The target was the RNA-binding protein KhpA, from the Bacteroidota/Chlorobiota group.

Target sequence: MKEFIEYIVKQLVDKPEKVRIEESNSDQKTIDIKIEVDKTDIGKIVGKQGKNVNALRTLLTAVAAKDRYRATLQVKE

Starting nanobody, numbered sequentially along the chain: AVQLQASGGGFVQPGGSLRLSCAASGFTARPLIMGWFRQAPGKEREFVSAIGTRPDLTYYADSVKGRFTISRDNSKNTVYLQMNSLRAEDTATYYCAALAVSGGPDGELSWYWGQGTQVTVSS

Here is the predicted structure of the unmutated complex.
């Protein structure tokens, strides 16, 4: 999953070399994704009214639902 | 207009095979992700498989790993799903989906959906 998120984020930003994706499991049923980008690219990941980050959440939630996992996605400054 | 045209569904016996195709048109830029979701009556839509623009960037639901293979022909903007060893629980409407940047000054990431193709696996 991390690789898909990383691929998409690198297509949206001006500084793809600054992209970092952390995947962790905060409990047995949750997949946590943290997205780190250059400060000047944060708006490109969030998008107008959060539209871009919500499209990413749609993918993550759909993939996690196969095993009834919850999924979270956070954009880190 | 953006269109996702899915085809290849049908009726098969358990253990059989089908190949789904989804042709994409009307996109201003090649979709970042194309893939397949499915929904059986009375159930939630579930993820099946997805592929990026590179042939090695693939992802499968655990329930279909080893039986289904996704592939993509970028020159035709078409994604395929080869479904082998089909089971009754694979019966569903299969929806093609694409994640793409919409055309506009700032471009927005959006999901696009096809109409779906019926797959029925029954003895």
């Amino acid at each position: 999953m991390k690789e898909f998120i990383e691929y998409i984020v690198k297509q949206l930003v001006d500084k793809p070399e600054k992209v970092r994706i952390e995947e962790s499991n905060s409990d047995q049923k949750t997949i946590d994704i943290k997205i780190e980008v250059d400060k000047t690219d944060i708006g490109k990941i969030v998008g107008k009214q959060g539209k871009n980050v919500n499209a990413l959440r749609t993918l993550l939630t759909a993939v996690a639902a196969k095993d009834r996992y919850r999924a979270t996605l956070q954009v880190k400054e | 207009a953006v269109q996702l045209q899915a085809s290849g569904g049908g009726f098969v016996q358990p253990g059989g095979s089908l190949r789904l195709s989804c042709a994409a048109s009307g996109f201003t830029a090649r979709p970042l992700i194309m893939g397949w979701f499915r929904q059986a009556p009375g159930k939630e839509r579930e993820f099946v498989s997805a592929i990026g623009t590179r042939p090695d960037l693939t992802y499968y639901a655990d329930s279909v790993k080893g039986r289904f293979t996704i592939s993509r022909d970028n020159s035709k903007n078409t994604v395929y799903l080869q479904m082998n060893s089909l089971r009754a629980e694979d019966t569903a409407t299969y929806y093609c989906a694409a994640l793409a940047v919409s055309g506009g000054p700032d471009g927005e990431l959006s999901w696009y959906w096809g109409q779906g193709t019926q797959v029925t696996v029954s003895s």

All structures and outcomes here were computed from models of the interface, not measured.

## Candidate 1: Ser102Thr

Ser102, in the binder's CDR3, had no lasting contact with the target. Ser102Thr was predicted to bind on par with the starting design, which remained the current lead. Threonine made no steady contact either, so its extra methyl probably had nothing to act on.

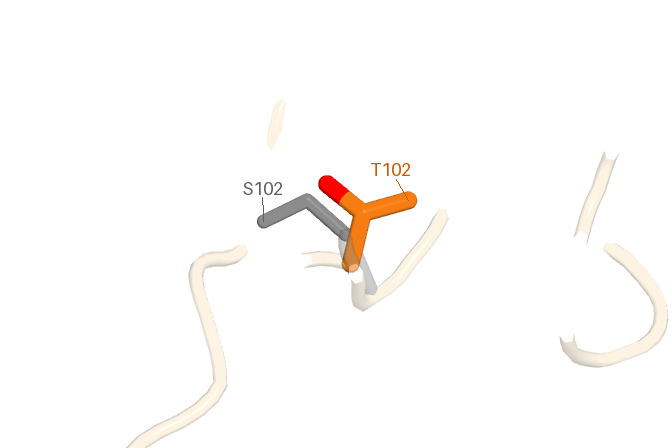
Ser102Thr, with the old side chain gray and the new one orange; target residues, blue in close-ups, are too distant to appear here. Here and below, any dashes link polar atoms that lie close in one sampled model; the text follows the consensus of the predictions, so the two can differ.

## Candidate 2: Leu32Val, Ala50Gln, Ile51Trp

In CDR1, Leu32 lay against target Gln11 and hydrogen-bonded through its backbone to Tyr7. In CDR2, Ala50 rested on target Phe4, which binder Ile51 only grazed. Together the mutations seemed to diminish predicted affinity. The complex could not be modelled reliably, so crowding around Phe4 is only a guess.

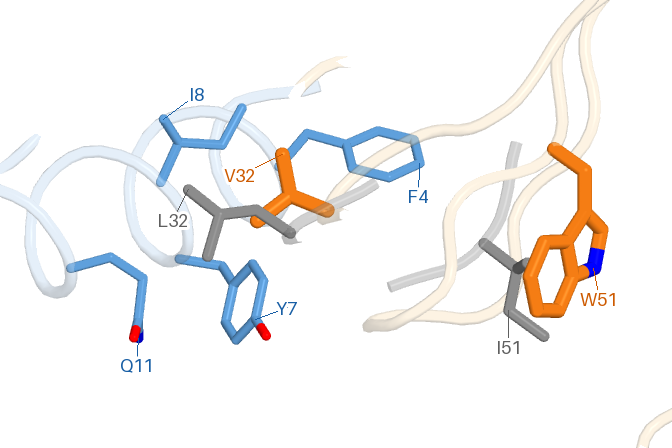
Leu32Val and Ile51Trp near target Phe4, Tyr7, Ile8 and Gln11.

## Candidate 3: Thr28Ala, Trp111Pro

Thr28 in CDR1 had no stable partner, but Trp111 in CDR3 covered target Ala55, Thr58 and Leu59 and hydrogen-bonded to the Ala55 backbone. The pair decreased computed affinity. No dependable pose emerged, though I suspect Trp111Pro, since proline offers neither the indole's surface nor its hydrogen-bond donor.

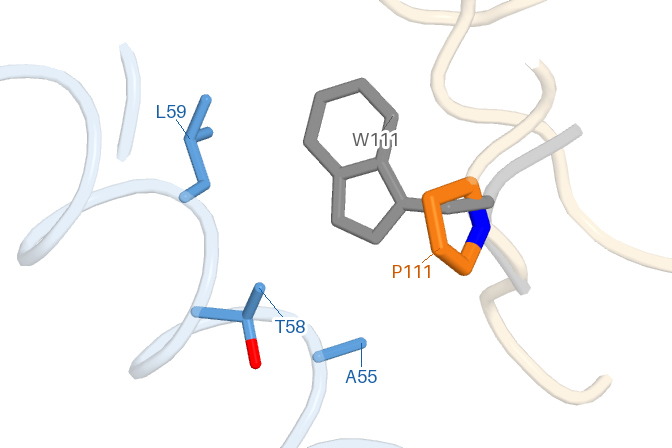
Trp111Pro beside target Ala55, Thr58 and Leu59.

## Candidate 4: Leu57Lys, Tyr59Glu, Trp111Phe

In CDR2, Leu57 touched target Glu3, Phe4 and Tyr7, and Tyr59 touched target Met1, Phe4 and Val63. Mutating both, along with Trp111 over the target's Ala55 helix, was predicted to be detrimental to binding. The binder's placement became uncertain. Charges on a largely nonpolar patch could be responsible, as could losing the indole hydrogen bond.

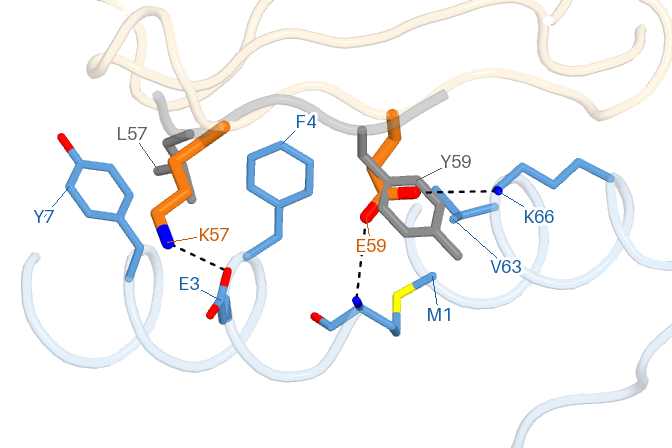
Tyr59Glu and Leu57Lys with target Met1, Glu3, Phe4, Tyr7 and Val63.

## Candidate 5: Gly52Asp, Leu57His

Gly52 in CDR2 just brushed target Phe4, while Leu57 spanned target Glu3, Phe4 and Tyr7. The variant's modelled affinity came out even with the current lead, and it was not kept. His57 only skimmed Glu3 and binder Leu32 lost its hydrogen bond, but binder Asp52 and Arg54 now met target Tyr7. Gains and losses may have cancelled.

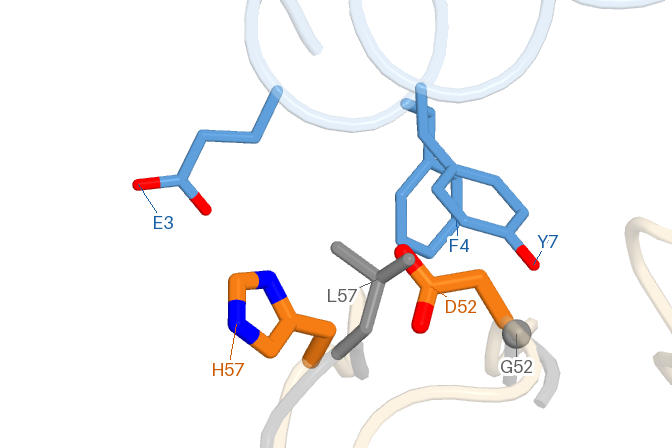
Leu57His and Gly52Asp near target Glu3, Phe4 and Tyr7.

## Candidate 6: Leu109Lys

Leu109 in CDR3 nestled among target Asn52, Ala55 and Leu56, its backbone hydrogen-bonded to Asn52. With Leu109Lys, the predicted hold on the target was far looser. There was no trustworthy pose to inspect, but burying a charge in this mostly hydrophobic site would plausibly be costly.

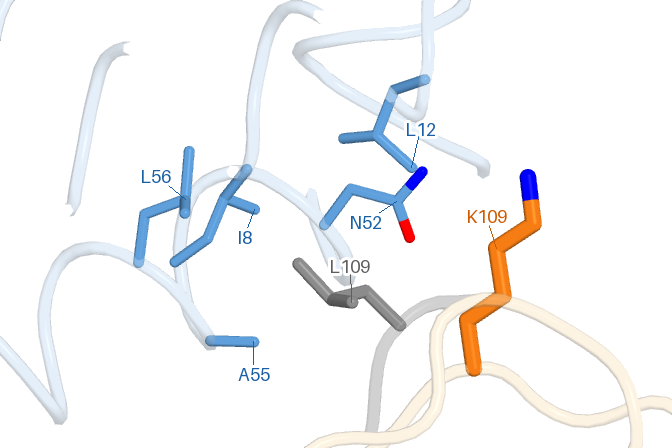
Leu109Lys, overlaid on the earlier design's pose, among target Ile8, Leu12, Asn52, Ala55 and Leu56.

## Candidate 7: Arg54Tyr, Gly107Arg

Arg54 in CDR2 made no consistent contact, and Gly107 in CDR3 scarcely reached target Asn52. The double mutant was predicted to be a better binder and became the current lead.

Tyr54 settled against target Tyr7. Arg107 lay along target Leu12, hydrogen-bonded to the Leu12 and Val13 backbones and formed a salt bridge with Asp14, while its own backbone bonded to Asn52. Binder Leu32 and Leu109 also reached target Ile8, and framework Phe47 gained a backbone hydrogen bond with target Ala62. Arginine should suit a helix end with free carbonyls and a nearby carboxylate, although neither mutation was tested alone.

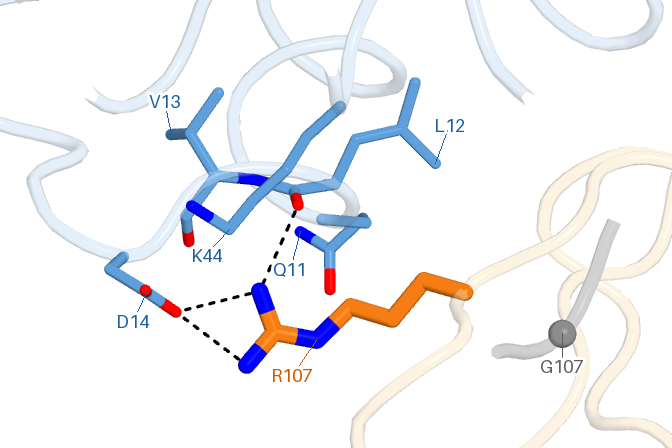
Gly107Arg beside target Gln11, Leu12, Val13, Asp14 and Lys44.

## Candidate 8: Leu32Phe, Tyr59Lys

Binder Leu32 now contacted target Tyr7, Ile8 and Gln11, and Tyr59 still covered target Met1, Phe4 and Val63. These mutations appeared to diminish modelled affinity. Phe32 kept its neighbours but lost the backbone hydrogen bond to Tyr7, Lys59 retained only Phe4, and binder Phe47 lost its contact with target Leu59 and its bond to Ala62. Reduced nonpolar coverage and lost hydrogen bonds probably both mattered.

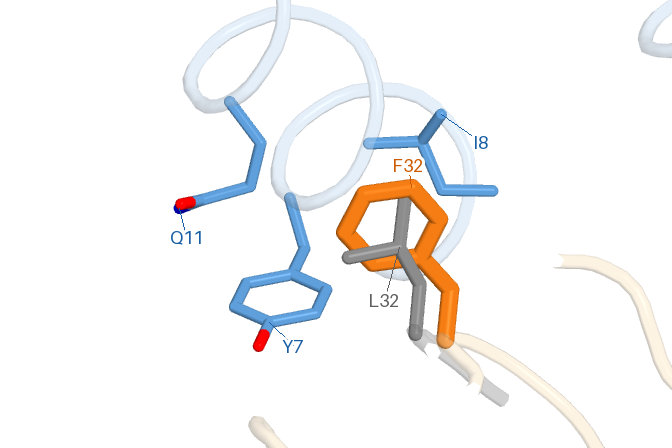
Leu32Phe against target Tyr7, Ile8 and Gln11.

## Candidate 9: Ala50Tyr, Gly52Ala, Pro55Ala

Of these CDR2 residues, Ala50 touched target Phe4, Gly52 hardly did, and Pro55 had no regular partner. The combination increased predicted affinity and became the current lead.

Tyr50 stretched across target Phe4, Leu59 and Val63 and hydrogen-bonded to the Leu59 backbone. Both new alanines met target Tyr7, to which binder Thr53 gained a backbone bond. Binder Ile33 took over from Phe47 on target Leu59, though the Phe47 bond to target Ala62 and the Leu32 contact with target Ile8 disappeared. Filling space between the target's helices and enclosing Tyr7 may each have helped.

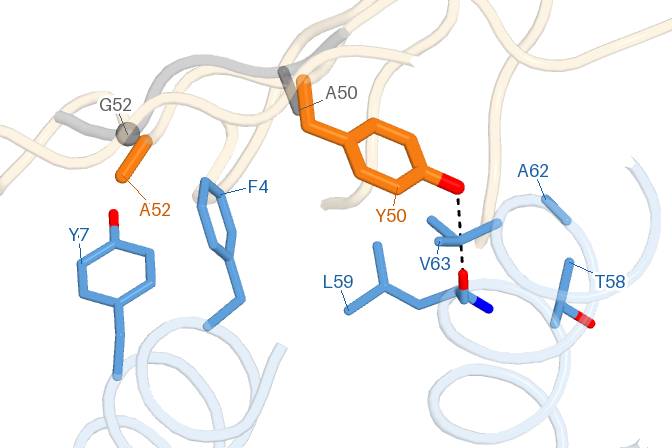
Ala50Tyr and Gly52Ala with target Phe4, Tyr7, Leu59 and Val63.

## Candidate 10: Ala29Val

Ala29 in CDR1 did not steadily engage the target. For predicted binding, Ala29Val was neutral, and it was left behind. Valine found no partner either, which likely explains the result.

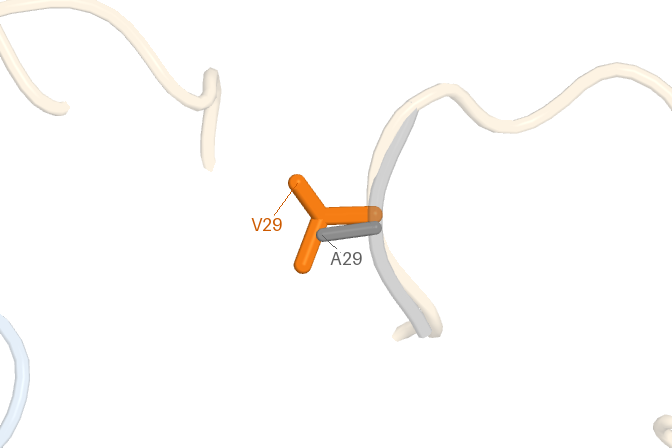
Ala29Val, with no target residue near enough to draw.

## Candidate 11: Ser102Thr, Gly103Leu

Neither CDR3 residue had a persistent target contact. The variant's computed affinity came out level with the current lead, which stayed. Both replacements remained unengaged, suggesting that hydrophobic bulk adds little unless it reaches the target.

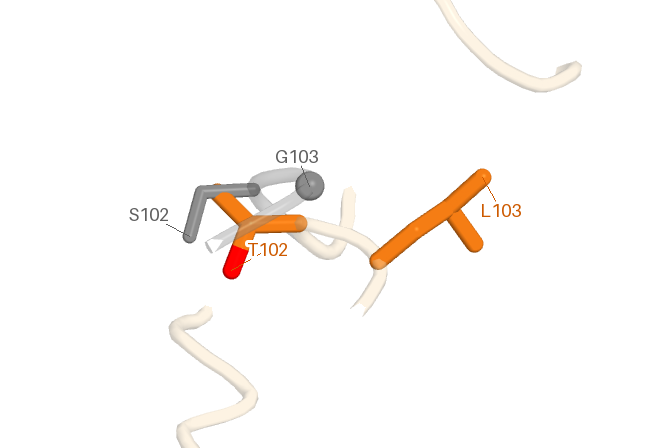
Ser102Thr and Gly103Leu, with no target residue in drawing range.

## Candidate 12: Ser102Thr

Binder Ser102, still without a partner, was mutated alone in the current lead. The expected hold was neither tighter nor looser, and the mutation was dropped. Threonine again made no lasting contact.

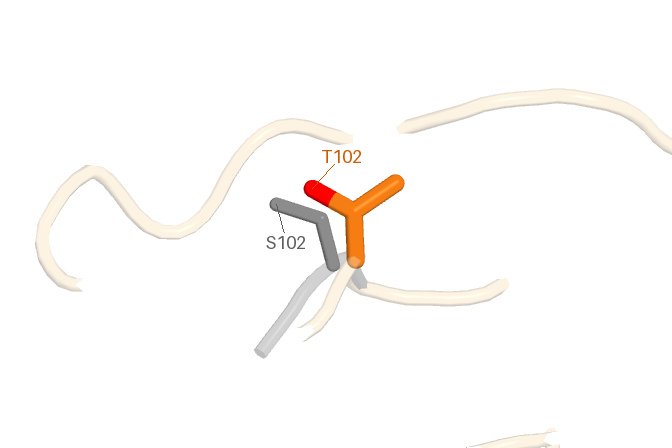
Ser102Thr, with the target too far away to show.

## Candidate 13: Tyr50Ala, Ala52Gly, Tyr54Arg

Binder Tyr50 bridged target Phe4, Leu59 and Val63, while binder Ala52 and Tyr54 lay against target Tyr7. Restoring the starting residues gave a poorer predicted binder. Ala50 reached only Phe4, Gly52 and Arg54 let go of Tyr7, and binder Ile33 lost target Tyr7 and Leu59. Because Arg107 remained, this suggests that the CDR2 group contributed in its own right.

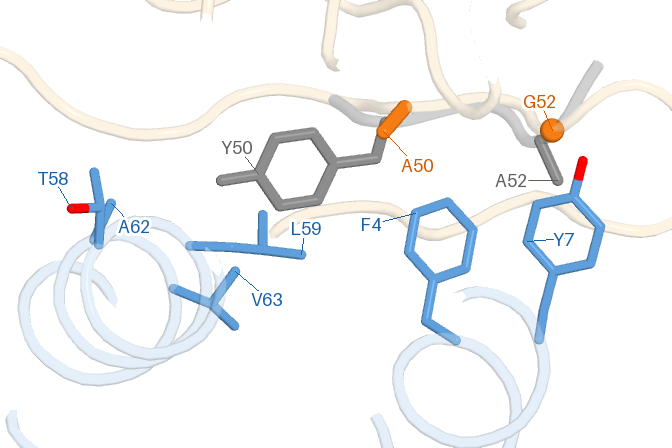
Tyr50Ala and Ala52Gly near target Phe4, Tyr7, Leu59 and Val63.

## Candidate 14: Pro31Ile

Pro31 in CDR1 had no stable contact with the target. Pro31Ile seemed to enhance predicted affinity and was carried into the current lead. Ile31 made no steady contact itself, but binder Arg30 gained a hydrogen bond to target Gln11, and Arg107 re-formed one to the target's Val13 backbone. The effect looks indirect: removing proline's constraint may have let the loop settle differently.

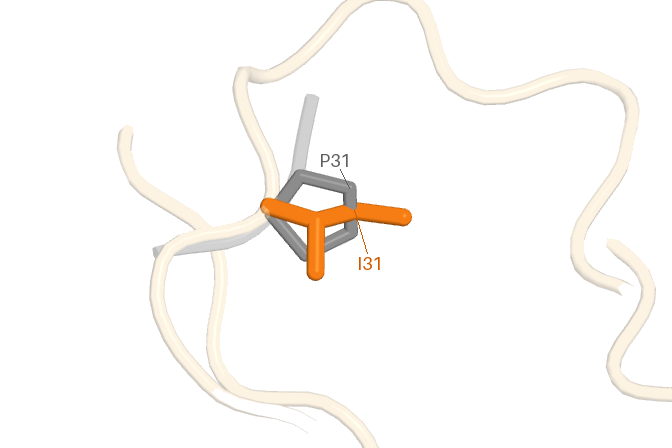
Pro31Ile, with no target residue close enough to appear.

## Candidate 15: Leu57Val, Tyr59Val

Between them, binder Leu57 and Tyr59 covered target Met1, Glu3, Phe4, Tyr7 and Val63. Shortening both to valine decreased computed affinity. Val57 kept only Phe4, and Val59 kept Phe4 and Val63 but lost Met1. Hydrophobicity alone was apparently not enough without the reach.

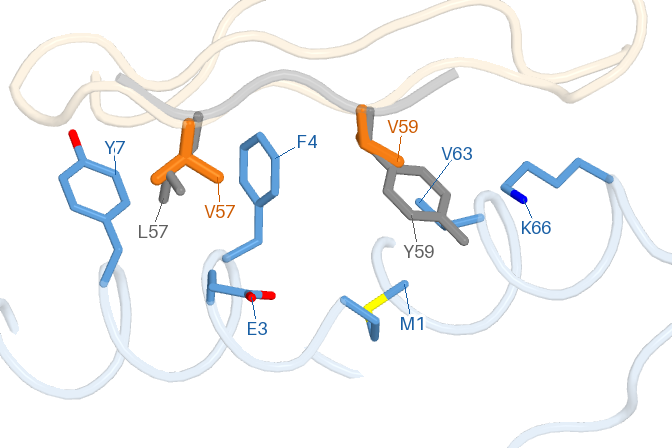
Tyr59Val and Leu57Val facing target Met1, Glu3, Phe4, Tyr7 and Val63.

## Candidate 16: Leu57Pro, Leu109Asp

Binder Leu57 lay on the target's first helix, and Leu109 now sat among target Ile8, Leu12, Asn52, Ala55 and Leu56. The pair was predicted to be severely detrimental to binding, and no reliable pose resulted. A buried charge at 109 would echo Leu109Lys, but proline could also have distorted CDR2.

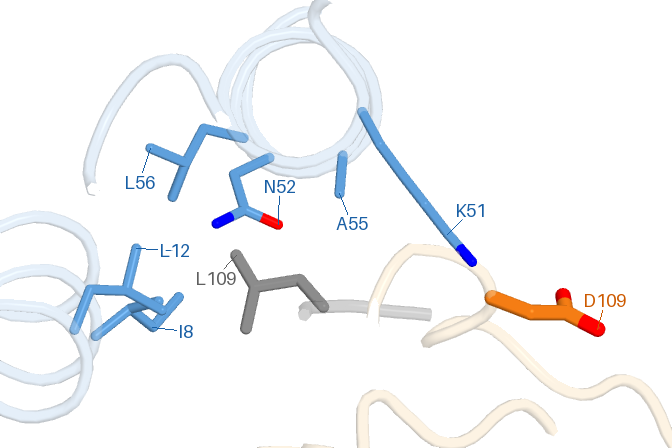
Leu109Asp, superposed on the earlier design's pose, with target Ile8, Leu12, Asn52, Ala55 and Leu56.

## Candidate 17: Leu109Thr

Here binder Leu109 was mutated alone, within the same target pocket. The variant's predicted affinity came out behind the current lead. Thr109 kept the backbone bond to target Asn52 and added a side-chain one, but nestled only against Leu12, and binder Ser110 lost its bond to target Lys51. The new hydrogen bond apparently could not repay the lost nonpolar contact.

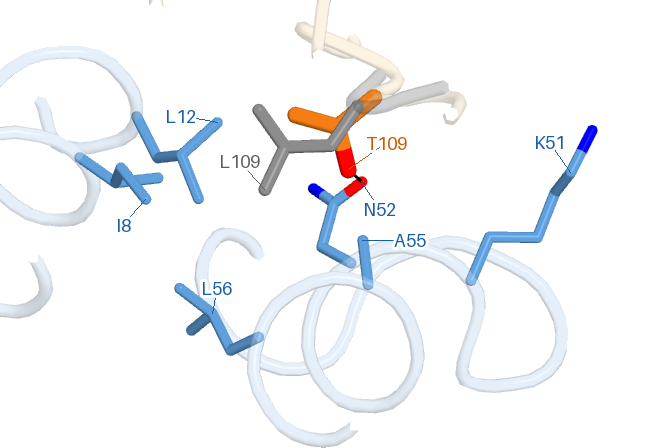
Leu109Thr among target Ile8, Leu12, Lys51, Asn52, Ala55 and Leu56.

## Candidate 18: Arg30Gln, Leu32Thr, Trp111Met

In the binder, Arg30 hydrogen-bonded to target Gln11, Leu32 touched target Tyr7 and Gln11, and Trp111 covered target Ala55, Thr58 and Leu59. With all three mutated, the modelled hold was much looser.

Thr32 added hydrogen bonds to Tyr7 and Gln11, but Gln30 disengaged, and Met111 kept only Leu59, with no hydrogen bond. Binder Ile33, Phe47 and Leu57 also shed contacts. Again, polar gains seemingly failed to replace hydrophobic surface, though no single mutation can be blamed.

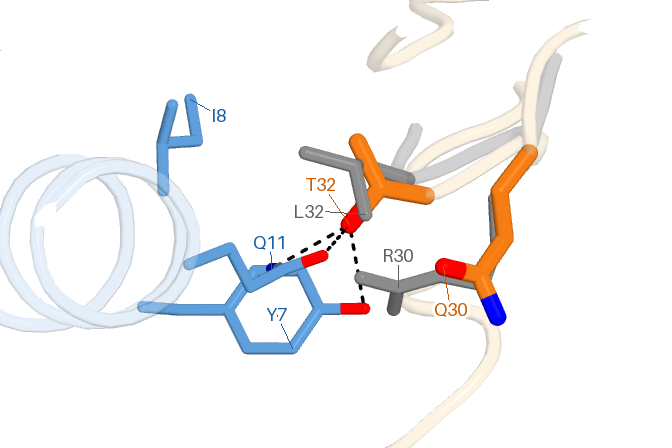
Leu32Thr and Arg30Gln beside target Tyr7, Ile8 and Gln11.

## Candidate 19: Leu32Phe, Ile33Met

In CDR1, Leu32 rested on target Tyr7 and Gln11, and Ile33 on target Phe4, Ile8 and Leu59. This variant was predicted to be a far poorer binder than the current lead. Phe32 kept its backbone bond but traded side-chain contact with Tyr7 for Ile8, which Met33 lost. Binder Ala52 and Arg107 newly touched target Phe4 and Lys44, respectively. These modest shifts do not explain so large a drop.

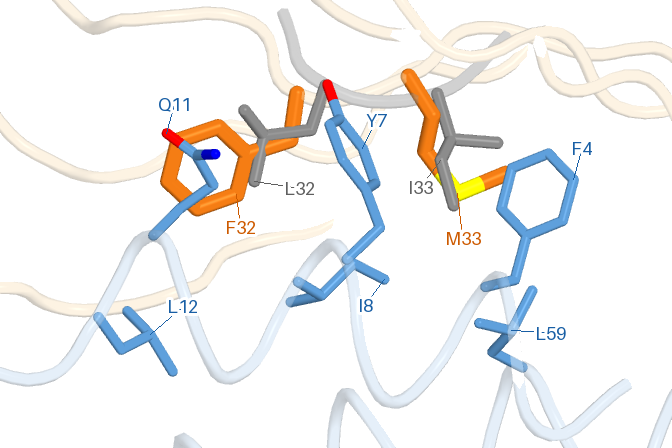
Leu32Phe and Ile33Met with target Phe4, Tyr7, Ile8, Gln11 and Leu59.

## The resulting design

Candidate 14 was the best overall, with far better predicted binding than the start, although its modelled interface was only moderately confident. It carried Pro31Ile, Ala50Tyr, Gly52Ala, Arg54Tyr, Pro55Ala and Gly107Arg.

Final sequence: AVQLQASGGGFVQPGGSLRLSCAASGFTARILIMGWFRQAPGKEREFVSYIATYADLTYYADSVKGRFTISRDNSKNTVYLQMNSLRAEDTATYYCAALAVSGGPDRELSWYWGQGTQVTVSS

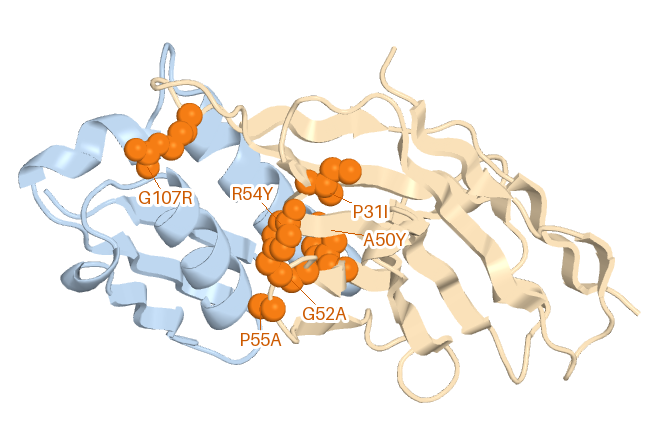
The final complex, with the target pale blue, the binder pale orange and side chains that differ from the start as orange spheres.

## What KhpA wants from a binder

The predictions favored close nonpolar coverage of the target's helical face. The clearest case was binder position 109, where leucine filled the pocket around target Ile8, Leu12 and Leu56, while threonine did worse and lysine far worse. Evidence from combined mutations supported keeping binder Trp111 over target Ala55 and Leu59, aliphatic Leu32 and Ile33 along the first helix, and long, uncharged Leu57 and Tyr59 around target Phe4.

Also in combination, they favored a tyrosine at binder position 50 spanning the helices, alanines at 52 and 55 with a tyrosine at 54 around target Tyr7, and an arginine at 107 reaching target Asp14 and the adjacent backbone. Isoleucine was preferred to proline at 31, probably through loop shape.

They generally disfavored putting charges on the hydrophobic face, shortening the side chains that cover it, or trading that coverage for hydrogen bonds. Extra bulk at binder positions 29, 102 and 103 offered no predicted benefit.